# Shaping a helical minibinder against a Nocardia DUF6968 protein

Target, a DUF6968 domain-containing protein from Nocardia: MNNELGQVVVATTVVNGEREVCIEVSDPRQDNSAHDWLCTYRIDGSRDHTVRGPDRLAAVYVALLEAEKAAARAVPGVGRLRHAARAVVADAREFGAPLGARAVHTSAGPVVITIGRPRQDPNRPHTYLCPFRIDDRTEAFGQGFNEIQAVMSAIRSVGAIVGIPGNWLAPTENTVPEGFLLSRSTR

Starting binder, 63 residues: SEEEEFKKSPSKELKEMLKDLKELFDEFKDFIKPPSEKDEKIAKKDLEEDAEDLKDYFKFLVS

The two are predicted to dock like this:
Amino acid sequence: MNNELGQVVVATTVVNGEREVCIEVSDPRQDNSAHDWLCTYRIDGSRDHTVRGPDRLAAVYVALLEAEKAAARAVPGVGRLRHAARAVVADAREFGAPLGARAVHTSAGPVVITIGRPRQDPNRPHTYLCPFRIDDRTEAFGQGFNEIQAVMSAIRSVGAIVGIPGNWLAPTENTVPEGFLLSRSTR
Amino acid sequence: SEEEEFKKSPSKELKEMLKDLKELFDEFKDFIKPPSEKDEKIAKKDLEEDAEDLKDYFKFLVS
């Protein structure tokens, strides 16, 4: 049953002594009957949980927040994190199919922010990188000891760079955040 | 093994990540300037929270 999670785009495996705990987040999909986006996550191979957001990135962010909370409660003791998404290896400058994108207003005008998929750093085996891009000019990486942490780091780094205080992807009701994102409800 | 190396130098990767985070902010802080001194302080605080999350997770991994 859980093989039907869909394409996994963020995954991490933590080791608690002799036990592995697997956290998986699927590629978001648009709800057929609504204009919301759905993102499913699963912890330790058990039941699936589905969350909503007004765009792909918001849906993934909510899923990552919930997965991060669960990891904080059930995170194993001693041991190194093992990644489960290592099968996707891409050039640091290649985005492929991103987790999502959002247009936001900044003090310098509107910019488009794209968050890529996390991957293991080929040079630092315990480090994971999550690429992000701000328009076509700024490309860098969030970092972490697992894929989820790397994505959250990228999101915080973007907020700091573009000067939008607080969490620029913080969940709101089912409404689309102010800015260019209203035009993306059909994606 | 990589696990034993990680335990012998448990802070090395953490220190590199924290340095990279600071260098990222320093490199790009002038790209899109915050509209106010208050907003700049909040943005810096968000990065400090990211650094604290890295430290907390690292402590958990090595505990």
């Amino acid at each position: 049953m859980n093989n039907e999670l869909g394409q996994v785009v963020v995954a991490t495996t933590v080791v608690n002594g002799e036990r592995e705990v697997c956290i998986e987040v699927s590629d978001p999909r648009q709800d057929n009957s609504a204009h919301d986006w759905l993102c499913t996550y699963r912890i330790d191979g058990s039941r699936d949980h589905t969350v909503r957001g007004p765009d792909r990135l918001a849906a993934v962010y909510v899923a990552l927040l919930e997965a991060e909370k669960a990891a904080a409660r059930a995170v194993p003791g001693v041991g190194r994190l093992r990644h489960a998404a290592r099968a996707v290896v891409a050039d640091a400058r290649e985005f492929g199919a991103p987790l999502g994108a959002r247009a936001v207003h900044t003090s310098a005008g509107p910019v488009v922010i794209t968050i890529g998929r996390p991957r293991q750093d080929p040079n630092r085996p315990h480090t994971y990188l999550c690429p992000f891009r701000i328009d076509d000019r700024t490309e860098a990486f969030g970092q972490g000891f697992n894929e989820i942490q790397a994505v959250m780091s990228a999101i915080r780094s973007v907020g700091a760079i573009v000067g939008i205080p607080g969490n620029w992807l913080a969940p709101t009701e089912n409404t689309v955040p102010e800015g260019f994102l209203l035009s993306r409800s059909t994606r | 093994s990589e696990e034993e190396e990680f335990k012998k130098s448990p802070s090395k990767e953490l220190k590199e990540m924290l340095k990279d985070l600071k260098e990222l902010f320093d490199e790009f802080k002038d790209f899109i300037k915050p509209p106010s001194e208050k907003d700049e302080k909040i943005a810096k605080k968000d990065l400090e929270e990211d650094a604290e999350d890295l430290k907390d997770y690292f402590k958990f991994l090595v505990s």

The target site comprised a helix carrying Gln149, Ser153, Arg156 and Ala160, the loop leaving it from Gly163 to Gly166, and neighboring strands and loops that included Val15, Arg124 to Thr127, and Gln143 to Phe145. All the complexes here were computer models, and every binding outcome was predicted from them rather than measured.

Each step tested one or more swaps against the best design so far, the incumbent. The first incumbent was the starting binder, which had no reliable position on the target.

## Step 1: p.Glu3Asp

This swap was computed to be unfavorable. It shortened an acidic side chain near the start of the binder's first helix, but neither version docked convincingly, so no contact could explain the result.

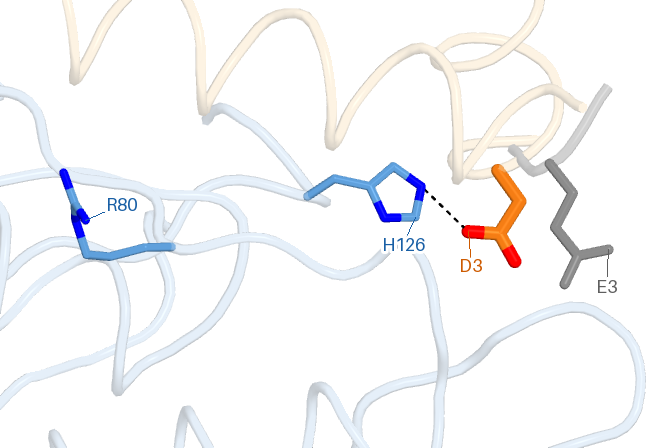
The p.Glu3Asp swap near target Arg80 and His126, with the old side chain gray, the new one orange and target residues blue. In every panel, a dashed line is a polar contact in that particular model; the text goes by what most predictions agree on, which may be fewer bonds.

## Step 2: p.Glu13Asp

The same shortening farther along the first helix was predicted to destabilize the complex. Aspartate suits helices less well than glutamate, a possible cause, though the pose remained uncertain.

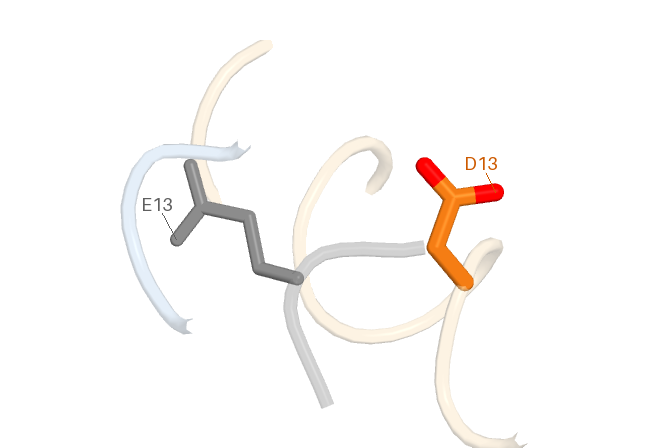
The p.Glu13Asp swap, old binder overlaid on the new pose, with no target residue in range.

## Step 3: p.Met17Tyr

Tyrosine at binder position 17 was computed to be unfavorable. A rigid ring replaced a flexible chain in the first helix, and the binder still found no dependable placement.

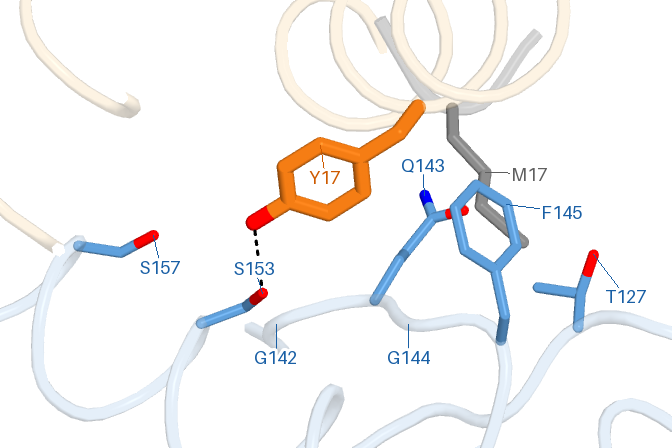
The p.Met17Tyr swap near target Thr127, Gln143, Phe145 and Ser153.

## Step 4: p.Met17Ala

Trimming the same methionine to alanine was also predicted to destabilize the complex. Neither a bulkier nor a smaller residue had helped, and without a trustworthy pose the reason stayed open.

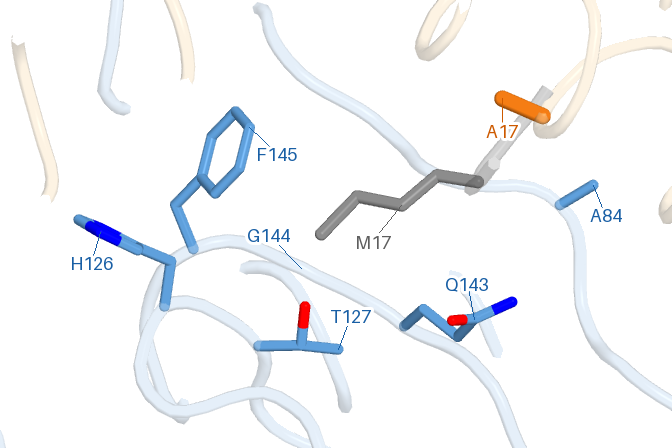
The p.Met17Ala swap near target His126, Thr127, Gln143 and Phe145.

## Step 5: p.Asp50Tyr

This swap in the binder's second helix was computed to be unfavorable. It traded a negative charge for an aromatic ring, with the docking too uncertain to show what mattered.

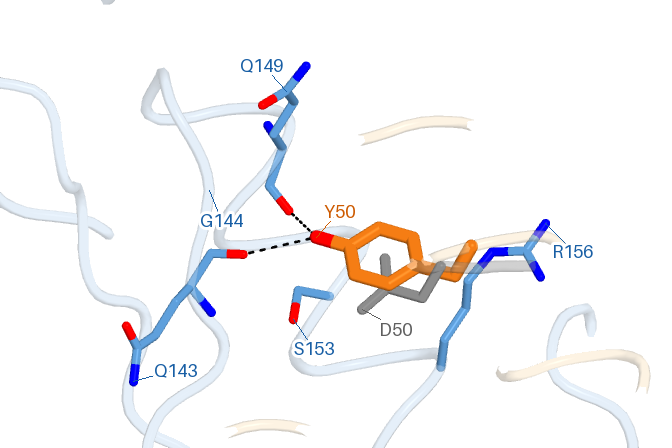
The p.Asp50Tyr swap near target Gln149, Ser153 and Arg156.

## Step 6: p.Glu13Asn

Asparagine at binder position 13 was predicted to destabilize the complex. Like aspartate, it is short and a poor helix former, but again there were no credible contacts to interpret.

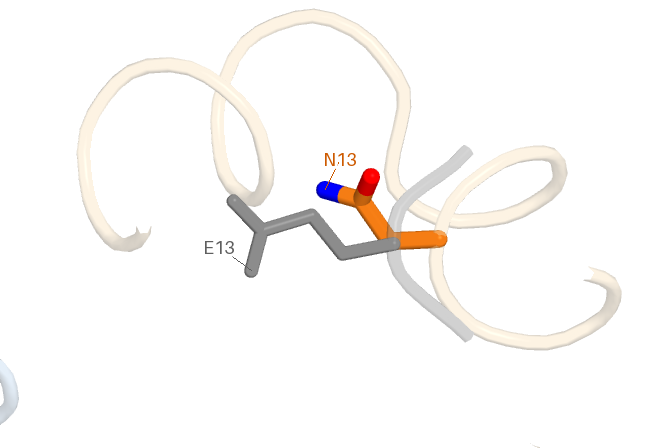
The p.Glu13Asn swap, old binder overlaid, with no target residue close enough to draw.

## Step 7: p.Ala43Lys

Introducing this lysine was computed to be unfavorable. It put a long, positive side chain in place of a methyl group on the second helix and left the placement unresolved.

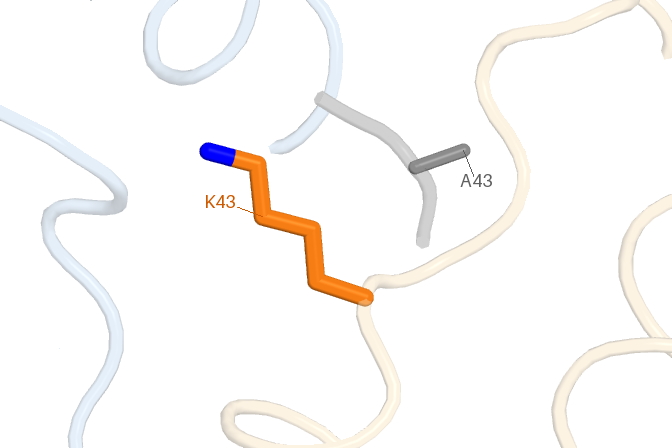
The p.Ala43Lys swap, old binder overlaid, with no target residue nearby.

## Step 8: p.Glu16Asn

A predicted destabilization followed this swap, which removed a charge from the first helix. Neither version had a reliable pose to explain it, and the starting binder remained the incumbent.

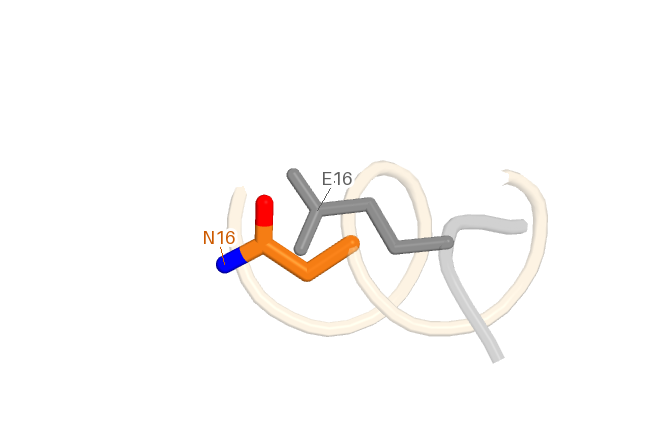
The p.Glu16Asn swap, old binder overlaid, with no target residue in range.

## Step 9: p.Phe6Tyr

Adding a hydroxyl to this first-helix ring was predicted to stabilize the complex, and the variant became the incumbent. Binder Tyr6 made no persistent contact with the target, so its own contacts did not explain the gain.

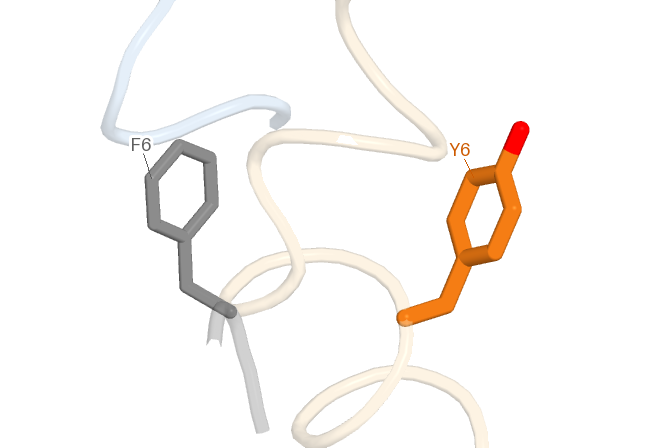
The p.Phe6Tyr swap, old binder overlaid, with no target residue close enough to draw.

## Step 10: p.Pro10Leu/p.Tyr57Ser

This pair was computed to be strongly favorable, and both swaps were carried forward. In the first helix, binder Pro10 had rested against target His126, while Leu10 reached both His126 and Phe145. Leucine offers a longer nonpolar side chain to such rings and restores the backbone NH that proline lacks.

In the second helix, binder Tyr57 had packed against target Phe145 and hydrogen-bonded to the backbone of Val15. The much smaller Ser57 kept the Phe145 contact and bonded to target Gln149 instead. Binder Tyr6 also settled against His126, while binder Glu13 lost a hydrogen bond to that histidine and binder Asp39 left target Pro165. A closer fit around Phe145 was a plausible explanation, but neither swap was tested alone.

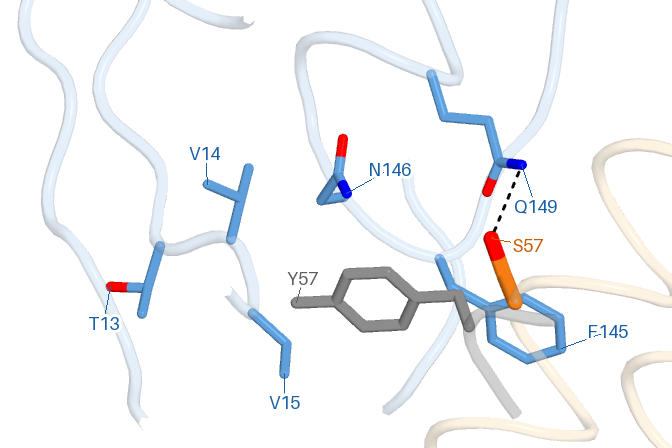
The p.Tyr57Ser swap with target Val15, Phe145, Asn146 and Gln149.

## Step 11: p.Asp50Gln

Glutamine here was computed to be about neutral and was not kept. Binder Asp50 had formed a salt bridge with target Arg156 and a hydrogen bond with Ser153, packing against both. Gln50 preserved the packing, gave up both polar links and hydrogen-bonded to target Ser157. The salt bridge therefore seemed replaceable.

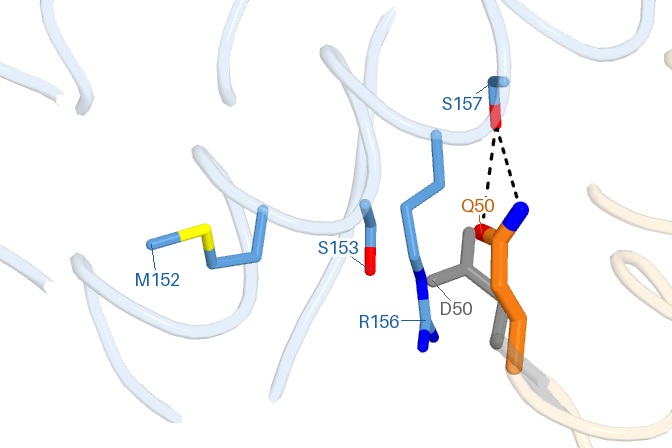
The p.Asp50Gln swap with target Met152, Ser153, Arg156 and Ser157.

## Step 12: p.Asp46Asn

This conversion of acid to amide was predicted to stabilize the complex, giving a new incumbent. Binder Asp46, in the second helix, had packed on target Ala160 and hydrogen-bonded to the backbone of Ala160 and Gly166. Asn46 bonded to the backbone of Ile164 and Gly166, kept the Ala160 packing and added contact with Arg156.

The target's helix gave way to a loop here, an arrangement that tends to expose backbone carbonyls. An amide can donate hydrogen bonds to these, whereas a charged carboxylate can only accept, which probably made asparagine the better match.

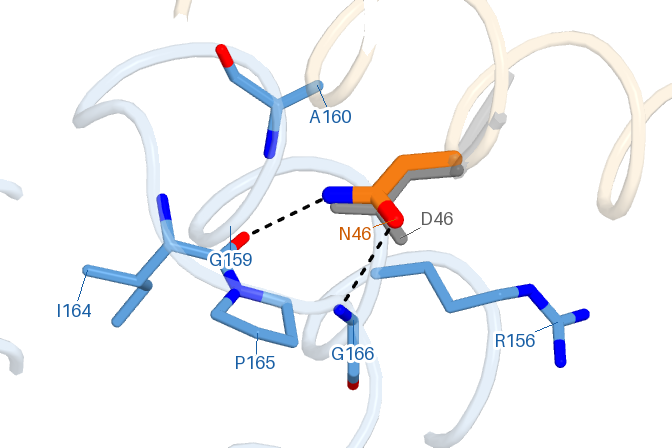
The p.Asp46Asn swap with target Arg156, Ala160, Ile164 and Gly166.

## Step 13: p.Asn46Val/p.Phe60Tyr

Together these swaps were predicted to destabilize the complex, and both were dropped. Binder Val46 packed against target Arg156, Ala160 and Gly166 but could not make the hydrogen bonds of Asn46. Near the end of the second helix, Tyr60 kept the contact of Phe60 with target Val15 and added a bond to the Gly17 backbone.

Binder Glu27 and Ile42 lost their packing on target Ile161 and Gly163, respectively, while binder Ile32 met target Val162. Losing the amide's bonds was a likely cost, although the tyrosine could not be ruled out.

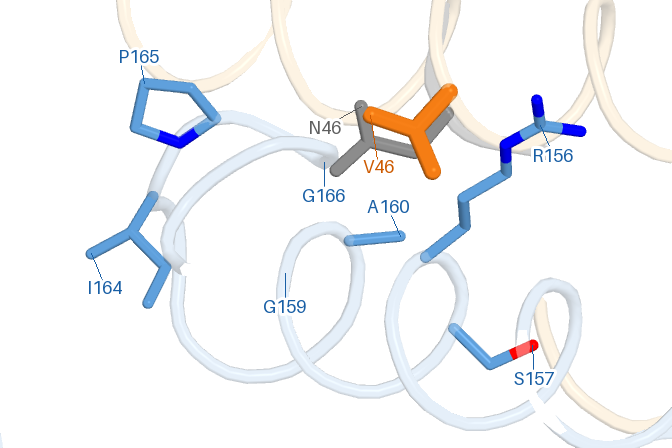
The p.Asn46Val swap with target Arg156, Ala160, Ile164 and Gly166.

## Step 14: p.Glu13Ser

Serine left the predicted stability essentially unchanged, and the incumbent stood. Binder Glu13 had packed against target Arg124 and His126 and hydrogen-bonded to the His126 backbone and to both the backbone and side chain of Thr127. Ser13 made do with the backbone of target Pro125. New contacts from binder Ser9 to target His126 and binder Ile32 to target Val162 may have compensated.

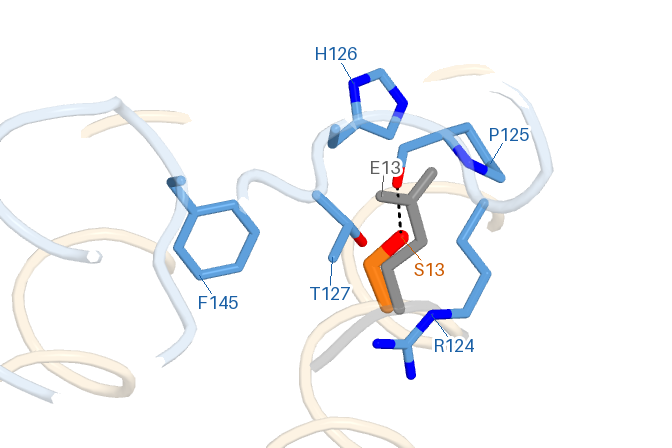
The p.Glu13Ser swap with target Arg124, Pro125, His126 and Thr127.

## Step 15: p.Glu13Pro/p.Leu21Ile

This pair was computed to make little difference and was set aside. Binder Pro13 exchanged the glutamate's whole network for packing on target Pro125. In the same helix, Leu21 had only grazed target Ser157, and Ile21 made no lasting contact. Binder Phe31 gained target Val111, while binder Tyr6 and Asn46 lost their packing on target His126 and Arg156, respectively. As with serine, the bonds of Glu13 appeared dispensable in this design.

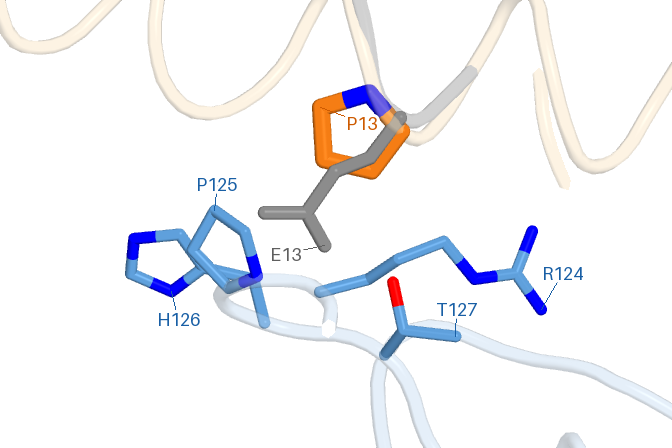
The p.Glu13Pro swap with the target stretch from Arg124 to Thr127.

## Step 16: p.Met17Ser

The swap was predicted neither to stabilize nor to destabilize the complex appreciably, so methionine stayed. Binder Met17 had lain across target Thr127, Gln143, Gly144 and Phe145. Ser17 packed only on Gln143 but hydrogen-bonded to it and to target Arg124.

Binder Glu16 and Leu54 gained packing on target Arg124 and Gly144, respectively, while binder Asp20 lost its bond to Gln143 and binder Phe58 left Phe145. Polar contacts may have offset the lost packing, an option alanine lacked in the earlier, poorly docked design.

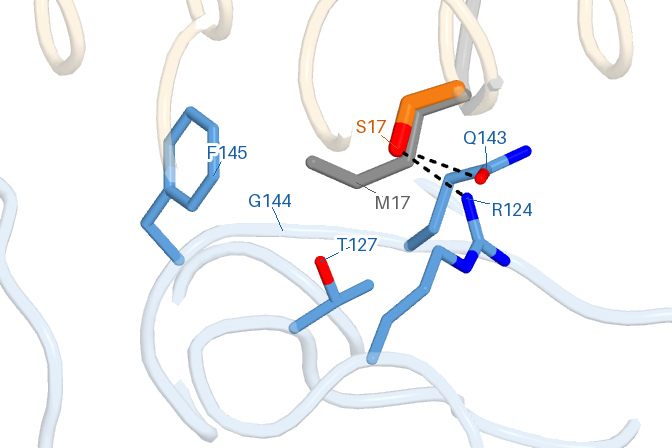
The p.Met17Ser swap with target Arg124, Thr127, Gln143 and Phe145.

## Step 17: p.Asp50Met

Methionine at binder position 50 was computed to be roughly neutral and was not adopted. It gave up the aspartate's salt bridge and hydrogen bond but packed along target Ser153, Arg156 and Ser157. Binder Phe31 reached target Val111, and binder Asp39 and Asn46 gained hydrogen bonds to target Ser107 and the Gly159 backbone, respectively. Along with glutamine, this suggested that a flexible, unbranched side chain could stand in for the acid.

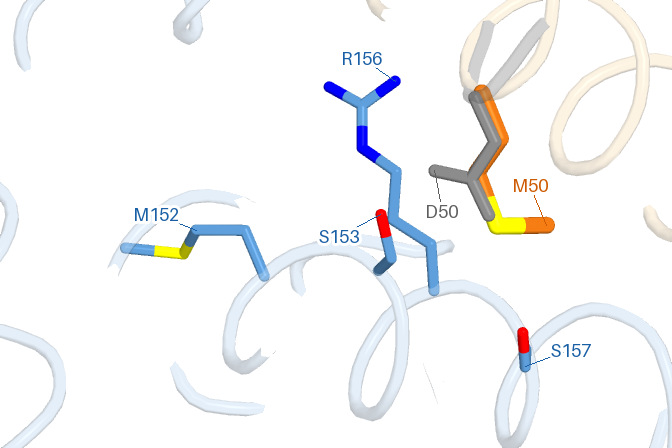
The p.Asp50Met swap with target Met152, Ser153, Arg156 and Ser157.

## Step 18: p.Ile42Gln

Predicted stability was about the same after this second-helix swap, and the incumbent was retained. Binder Ile42 had packed on target Gly163 and Ile164, whereas Gln42 shifted to Ile164 and Pro165. Binder Ile32 gained target Val162, and binder Asn46 lost target Arg156. The loop seemed to accept either a nonpolar or a polar neighbor.

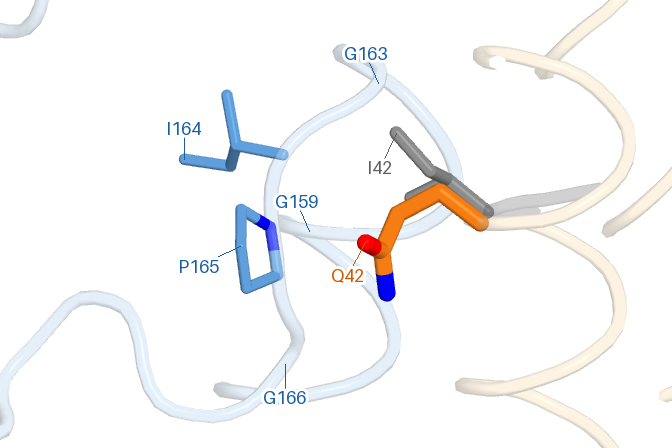
The p.Ile42Gln swap with target Gly163, Ile164, Pro165 and Gly166.

## The resulting design

The best design was the incumbent from step 12, carrying p.Phe6Tyr/p.Pro10Leu/p.Asp46Asn/p.Tyr57Ser. It was computed to be far more favorable than the start and had a confidently modeled interface.

Final binder: SEEEEYKKSLSKELKEMLKDLKELFDEFKDFIKPPSEKDEKIAKKNLEEDAEDLKDSFKFLVS

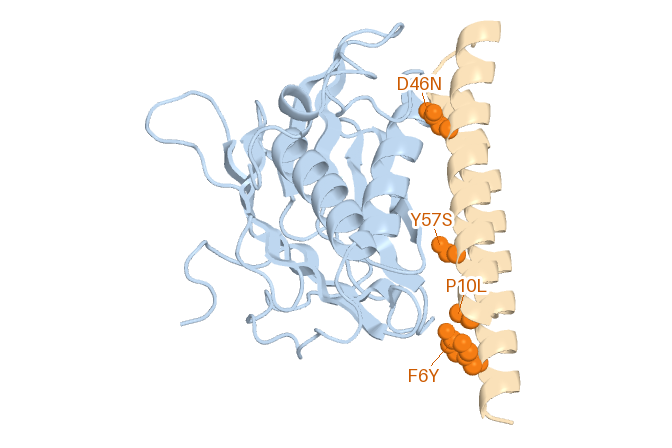
The final complex, target pale blue and binder pale orange, with side chains that differ from the start as orange spheres.

## What this target wants from a binder

The predictions favored a largely nonpolar cradle for target Phe145, built from binder Leu10, Leu14, Met17, Leu54, Phe58 and Leu61, with Tyr6 and Leu10 against target His126. Leucine at position 10 was favored jointly with a small, polar Ser57, which touched Phe145 and bonded to target Gln149.

A second nonpolar patch placed binder Phe28, Ala43 and Leu47 on target Ala160, and binder Phe31 against target Ile134, Arg137, Ile161 and Val162. Beside it, the models preferred a neutral amide at binder position 46, bonding to the target backbone at Ile164 and Gly166. Binder Asp50 and Asp53 paired with target Arg156, and binder Glu16 with target Arg124, although the charge at position 50 was not required.

Binder positions 13, 17, 42 and 50 tolerated the alternatives tried once the binder was docked, without predicted gain. The predictions argued against aspartate at 46, valine there combined with Tyr60, and the original pairing of Pro10 with Tyr57. The unfavorable early swaps, including tyrosine at 17 or 50 and lysine at 43, were weaker warnings because they came without a reliable pose.